Engineer: The target is a winged helix-turn-helix domain-containing protein from unclassified Candidatus Omnitrophota: MITEIGIVAGEIWQFLDGKKTVTTDELTKELKRPRELVMMSLGWLAREGHITLWISGSDYSAVLNRK

The starting nanobody, numbered sequentially along its chain, is: QVQLVESGGGLVQAGGSLRLSCAASGRTDSILSMGWFRQAQGKEREFVATIRLFSGGTYYTNSVKGRFTISRDDATNTVYLQMNSLKPEDTAIYYCAANGPFNFKRPDRPEGYNYWGQGTQVTVSS

Predicted structure:
């Protein structure tokens, strides 16, 4: 589980690079990973300060934090 | 763990071409990006190129854009650096590097990579 979270976190990070805001629905669709793993990985990224994550309507949105 | 083995280095005349290979073994399903750095005598290790294995995105340092191409073979977990129009300034030890899970530092810095090869010498003569 921890390794899978780290792999999916890296895929999210790569997907967000060069983009503005992305929703969790977009991430789940594009990564083709279980939504639960995507959400765990987003949580880890947010807690570590790599992304900003917020509720936007009925979904979550994410963006890479500036370096 | 991940092991990286470079090959393809050697001596080549200016204007020539060389292709470096980096074969990854071990827990290769955890590798997220692979890249090349180089270190000339008396200089710091510098970024050359990287490829993100999920997105396919490639990045190059300015001095090699248009001359070097990084590519990968998914089937063999091997990354290549095709080096064309070589110059004496390209002379260096070339290191393969790989980034794994949970390391999200800049891809153009050595700190962005968890695993390193031993290096292969490239010498470009006039």
């Amino acid at each position: 589980m921890i390794t899978e979270i780290g792999i999916v976190a890296g895929e999210i990070w790569q997907f967000l690079d060069g983009k503005k805001t992305v929703t969790t629905d977009e991430l789940t669709k594009e990564l083709k990973r279980p939504r639960e793993l995507v959400m765990m990985s987003l949580g880890w990224l947010a807690r570590e300060g790599h992304i900003t994550l917020w509720i936007s309507g009925s979904d979550y949105s994410a963006v890479l934090n500036r370096k | 763990q991940v092991q990286l083995v470079e090959s393809g280095g050697g001596l080549v005349q200016a204007g020539g071409s060389l292709r470096l290979s980096c074969a990854a073994s071990g827990r290769t399903d955890s590798i997220l990006s692979m890249g090349w750095f180089r270190q000339a005598q008396g200089k710091e290790r510098e970024f050359v190129a990287t490829i993100r294995l999920f997105s396919g995105g490639t990045y190059y340092t300015n001095s090699v854009k248009g001359r070097f191409t990084i590519s990968r073979d998914d089937a063999t977990n091997t990354v290549y650096l095709q080096m064309n129009s070589l110059k004496p300034e390209d002379t260096a030890i070339y290191y393969c590097a790989a980034n794994g899970p949970f390391n999200f530092k800049r891809p153009d810095r050595p700190e962005g990579y968890n695993y390193w090869g031993q290096g292969t010498q490239v010498t470009v003569s006039s």

Analyst: All structures and binding outcomes here are computed predictions, not measurements.

Engineer: True or false: P101D, in the binder's CDR3, weakens binding.

Analyst: True, predicted binding weakens. P101 rests against target G6, whereas the aspartate variant cannot be placed with confidence. A charge may be poorly suited to the exposed helix backbone at a glycine, or the loop may need proline's rigidity. Proline stays.

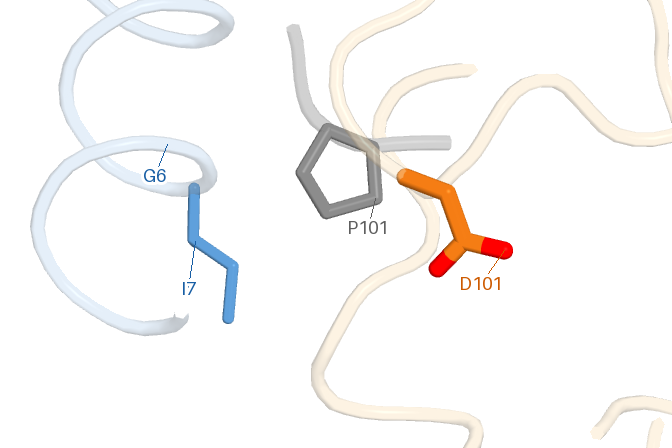
P101D beside target G6 and I7, with the old side chain gray, the new one orange and target residues blue. Only one of the repeated predictions is pictured each time, with dashes for its possible hydrogen bonds; a bond that most other predictions lack is treated as absent in the text.

Engineer: If we swap in F102W next door, does the binder hold on any differently?

Analyst: Yes, its modelled hold loosens. F102 sits against target I2, I5, G6 and W44, a largely nonpolar patch. Tryptophan gives no reliable pose, so its double ring may be too bulky here. We keep the starting design.

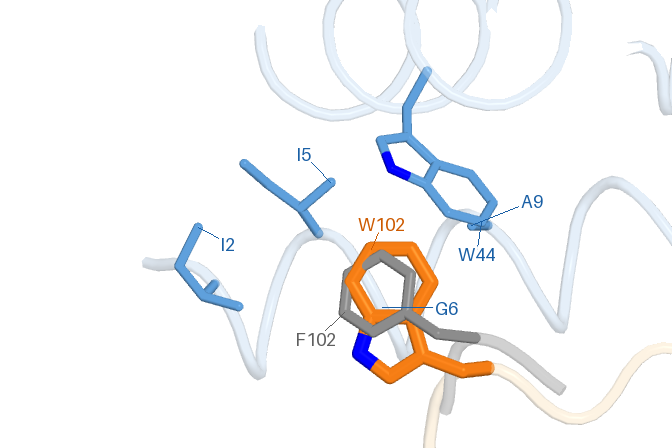
F102W with target I2, I5, G6, A9 and W44.

Engineer: How's binding affected by R52I in CDR2?

Analyst: Negatively, by prediction. R52 lies along target W13, Q14 and D17 and forms a salt bridge with D17. Isoleucine has neither the reach nor the charge for that pairing, which plausibly explains why its pose is uncertain. Arginine stays.

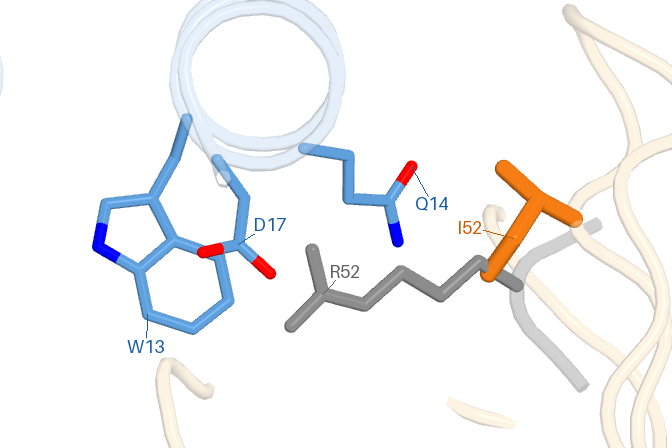
R52I with target W13, Q14 and D17.

Engineer: Characterise the binding outcome of S33V in CDR1.

Analyst: Predicted binding is impaired, so the change is dropped. S33 has no consistent contact with the target, and the valine variant has no dependable placement. The contacts leave this result unexplained.

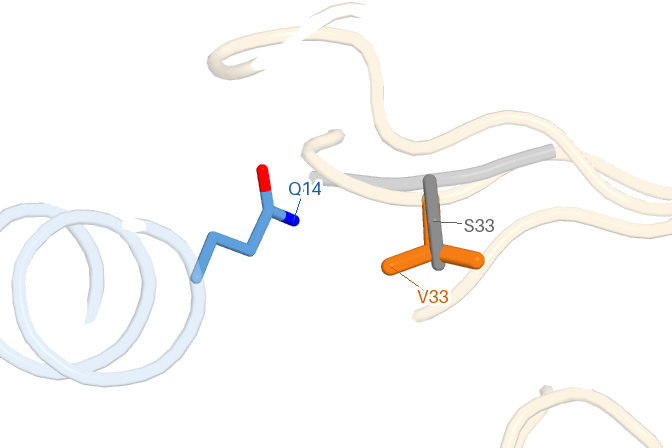
S33V near target Q14.

Engineer: What would you anticipate from F54Y in CDR2?

Analyst: A decline in computed binding. F54 leans on target E11, Q14 and L31, and its backbone hydrogen-bonds to Q14. With tyrosine, no clear pose emerges. Perhaps the added hydroxyl lacks room or a polar partner. Phenylalanine stays.

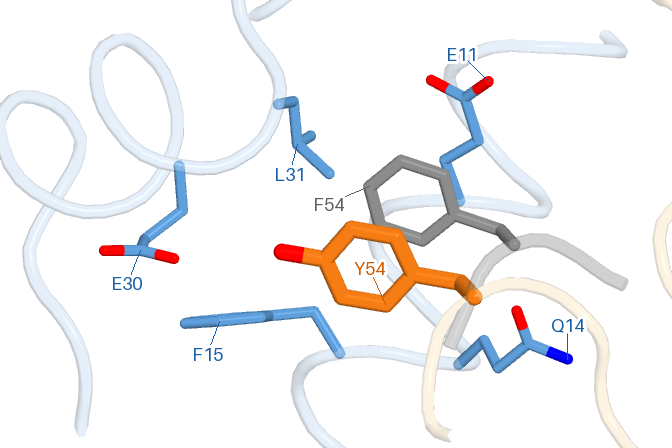
F54Y with target E11, Q14, F15, E30 and L31.

Engineer: True or false: L32V, in CDR1, makes a weaker binder.

Analyst: True, it is predicted to be weaker. L32 covers target I7 and G10 and makes a backbone hydrogen bond to Q14. The variant's position is unresolved, but valine is shorter and branches nearer the backbone, so it may fit that surface less well. Leucine remains.

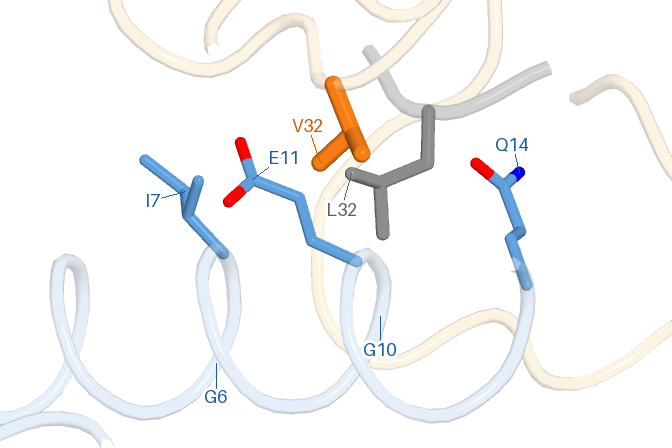
L32V with target G6, I7, G10, E11 and Q14.

Engineer: Does swapping in D29V, also in CDR1, alter the binder's hold?

Analyst: Yes, it is expected to hold less well, so aspartate stays. D29 only grazes target I7, and the valine variant lacks a trustworthy pose. So faint a contact doesn't account for the loss.

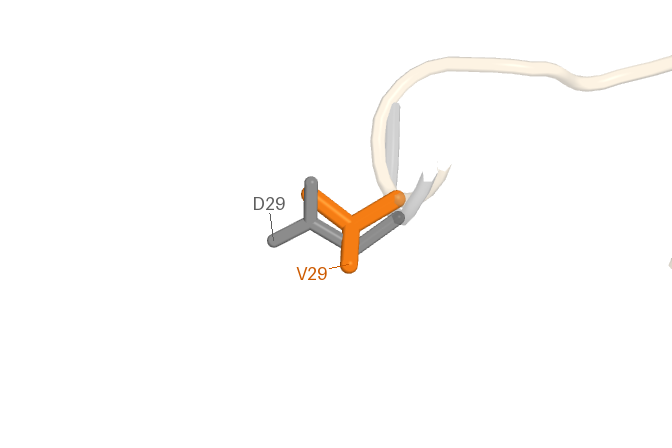
D29V, with no target residue close enough to be drawn.

Engineer: How's binding affected by K105Y in CDR3?

Analyst: Negatively, in the model. K105 makes no lasting target contact, and the tyrosine variant's placement is doubtful, so the contacts offer no reason. The starting sequence is still the best design so far.

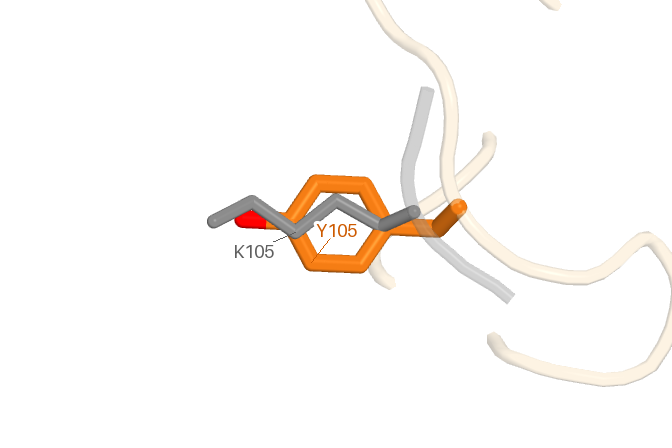
K105Y, with no target residue within drawing range.

Engineer: Characterise the outcome of S55L in CDR2 together with P107M in CDR3.

Analyst: Modelled binding is impaired, and neither is kept. The S55 backbone hydrogen-bonds to target Q14, while P107 has no stable contact. The double variant yields no convincing pose. Leucine might crowd the interface, or losing proline might loosen CDR3, but this round cannot separate them.

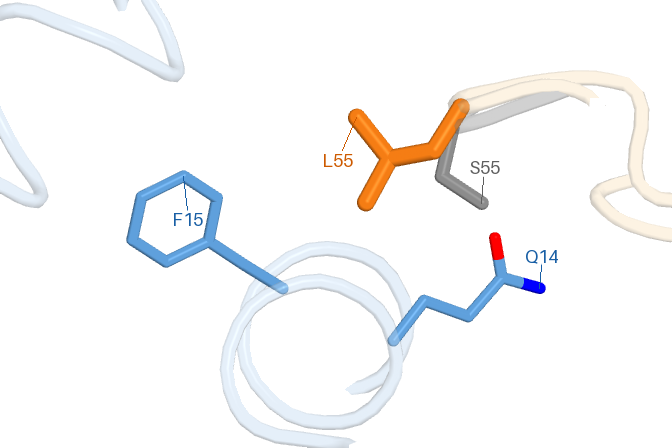
S55L with target Q14 and F15.

Engineer: What would you anticipate from F104G with R109A, both in CDR3?

Analyst: A large predicted improvement, making this the best design so far. F104 contacts target A9, G10, W13, W44, L45 and H50. Glycine gives up that packing and makes a backbone hydrogen bond to H50. Binder position 109 has no steady contact before or after.

Elsewhere, binder S33 gains a hydrogen bond to target Q14. Binder F102 leaves target I2 and I5, meets A9 and forms a backbone-to-backbone hydrogen bond with G6. Removing a bulky ring may let the loop settle better against the helix, although neither change can be credited alone.

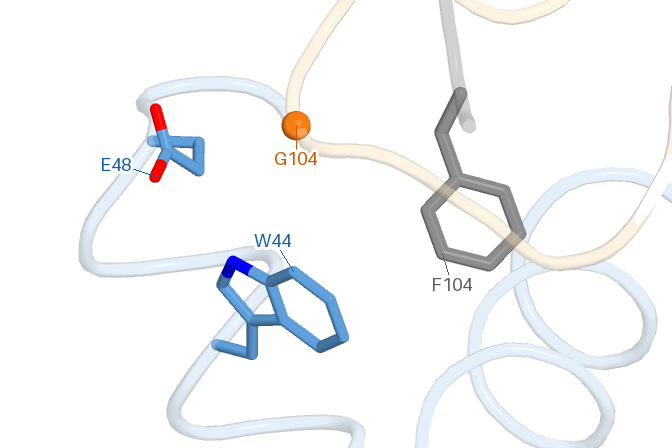
F104G with target W44 and E48, the old binder laid onto the new pose.

Engineer: True or false: adding S55A to that design weakens binding.

Analyst: False, predicted binding strengthens, and alanine is carried forward. Both serine and alanine rest on target Q14 and hydrogen-bond to it through the backbone, so the contacts don't explain the gain. Possibly a small side chain fits, and alanine avoids the cost of stripping water from a hydroxyl.

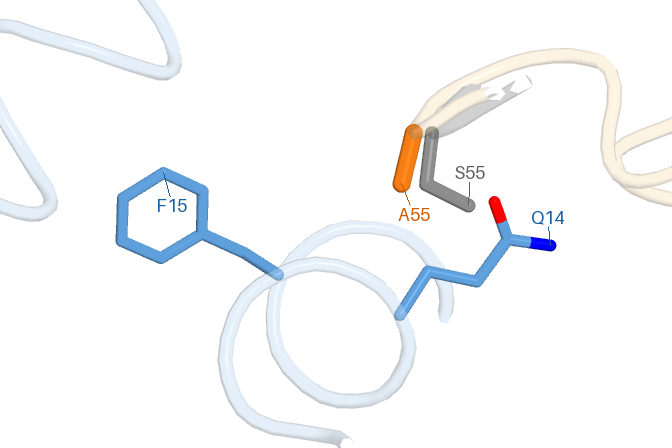
S55A with target Q14 and F15.

Engineer: If we now swap in G104K, does the binder hold on differently?

Analyst: Yes, its predicted hold is far weaker. G104 offers a backbone hydrogen bond to target H50, while the lysine variant finds no reliable arrangement. The loop may now need glycine's small size or backbone freedom, which would also fit the gain when phenylalanine is removed. Glycine stays.

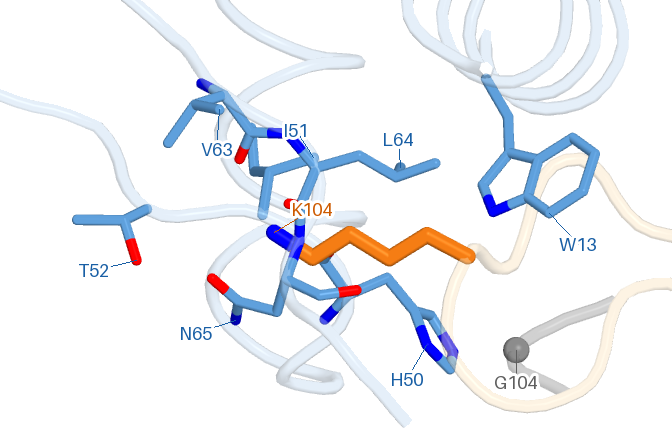
G104K laid onto the earlier design's pose, with target residues including W13, H50 and N65.

Engineer: How's binding affected by F102Y?

Analyst: Positively, by prediction, and this becomes the best design so far. Both rings nestle against target G6, A9, W44, L45, E48 and H50, and the backbone bond to G6 persists. Tyrosine adds a hydrogen bond to H50, while binder G104 loses its own. The hydroxyl probably supplies a useful polar link without disturbing the aromatic fit.

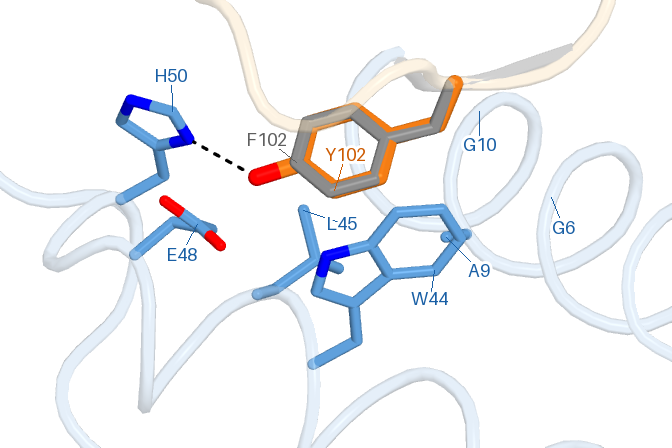
F102Y with target residues including G6, A9, W44, L45, E48 and H50.

Engineer: Characterise the outcome of S30A in CDR1 plus D108E in CDR3.

Analyst: Computed binding is impaired, so both are dropped. Binder position 30 goes from brushing target I7 to packing against it. However, D108 lies against target W13 and forms a salt bridge with K67, whereas glutamate merely skims Q14. The longer side chain may misplace the charge, though the changes are not tested separately.

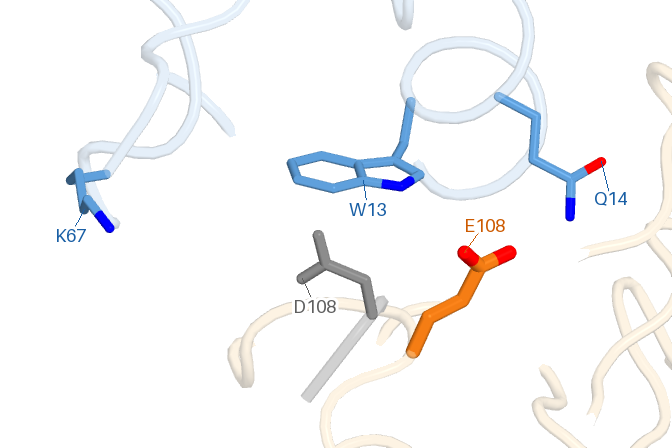
D108E with target W13, Q14 and K67.

Engineer: What would you anticipate from L32D combined with R52Y?

Analyst: A steep decline in predicted binding, and neither is kept. L32 contacts target G10 and bonds through its backbone to Q14, while R52 spans W13, Q14 and D17. The variant cannot be confidently positioned. Aspartate puts charge where a nonpolar side chain sits, and tyrosine cannot preserve the salt bridge to D17. Either or both could be responsible.

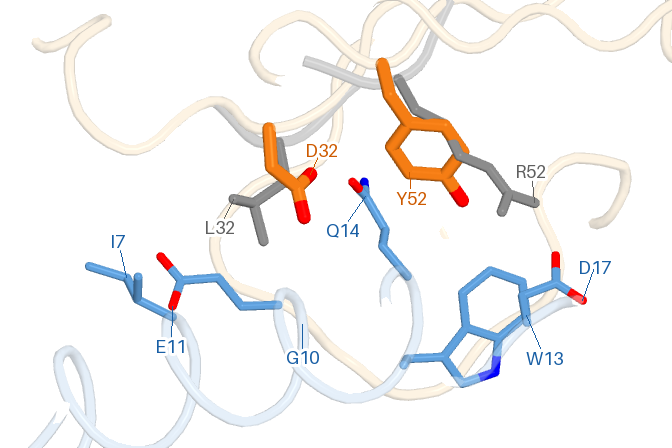
R52Y and L32D laid onto the earlier design's pose, with target I7, G10, E11, W13, Q14 and D17.

Engineer: True or false: F54I makes a weaker binder.

Analyst: True, far weaker in the model. Phenylalanine's packing with target E11, Q14 and L31 and its backbone bond to Q14 shrink to a glancing touch on Q14. Binder R52 also loses target W13, and binder A55 loses its backbone bond to Q14. The flat ring seems to help seat CDR2 as a whole, and it stays.

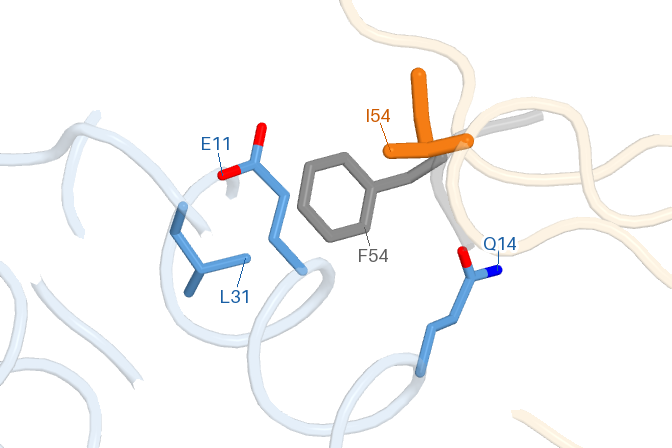
F54I with target E11, Q14 and L31.

Engineer: With Y102E swapped in, does the binder hold on differently?

Analyst: Yes, its expected hold falls sharply. Y102 fills the patch around target A9, W44 and L45 and hydrogen-bonds to G6 and H50. Glutamate leaves the pose undetermined. It removes the ring and could bring negative charge near target E48, both plausible penalties. Tyrosine stays.

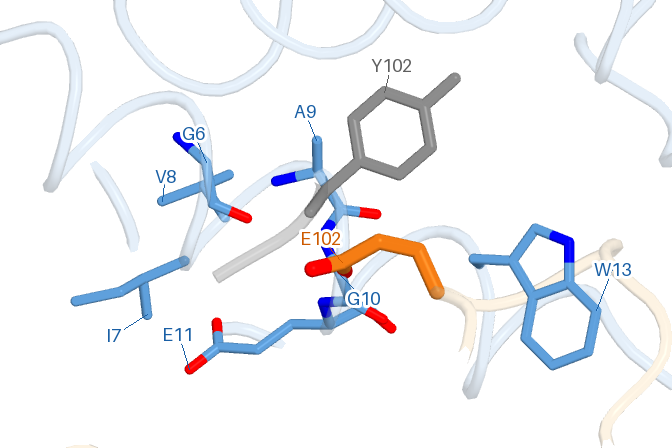
Y102E laid onto the earlier design's pose, with target residues including G6, A9, G10 and W13.

Engineer: How's binding affected by P101A?

Analyst: Very negatively, by prediction, so proline stays. P101 now sits against target G6 and I7, and the alanine variant has no credible placement. Since both aspartate and alanine fare worse, charge alone is an unlikely explanation. Proline's ring probably provides both packing and a restrained backbone.

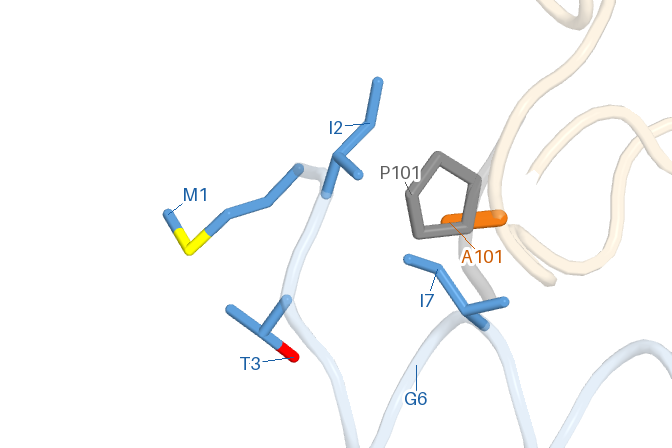
P101A with target M1, I2, T3, G6 and I7.

Engineer: Which design is best overall?

Analyst: The one carrying S55A, F102Y, F104G and R109A. It has a confidently modelled interface and is predicted to bind far better than the start: QVQLVESGGGLVQAGGSLRLSCAASGRTDSILSMGWFRQAQGKEREFVATIRLFAGGTYYTNSVKGRFTISRDDATNTVYLQMNSLKPEDTAIYYCAANGPYNGKRPDAPEGYNYWGQGTQVTVSS

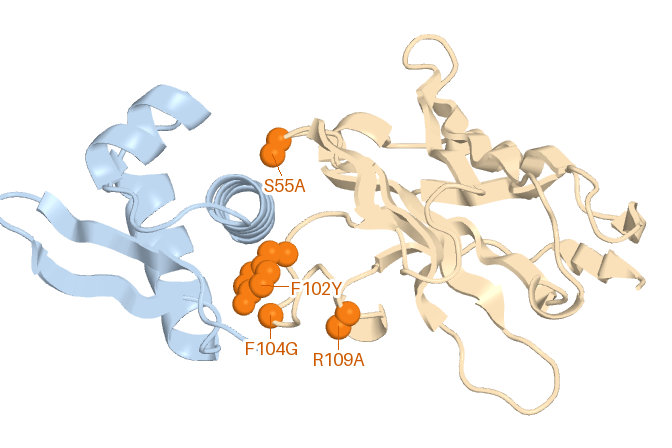
The whole final complex, with the target pale blue, the binder pale orange and side chains that differ from the start as orange spheres.

Engineer: What does this target want from a binder?

Analyst: The predictions favor a close fit along the target helix bearing G6, G10, W13 and Q14. In CDR3, that means proline at 101 against target G6 and I7, and tyrosine at 102 against W44 and L45, with a hydrogen bond to H50. Glycine is favored at 104, though its gain comes paired with alanine at 109. Further along, binder R106 meets target H50 and K67, binder P107 and D108 rest on target W13, and D108 pairs with K67.

In the other loops, the predictions favor leucine at 32, arginine at 52 for target D17, phenylalanine at 54 and a small alanine at 55. The backbones of binder residues 32, 54 and 55 all hydrogen-bond to target Q14.

They disfavor replacing the binder's P101 or R52, putting tryptophan or glutamate at 102, adding bulk at 104, or disturbing the salt bridges. Even conservative changes such as L32V and F54Y lower predicted binding. And as F104 suggests, a side chain with many contacts is not necessarily one to keep.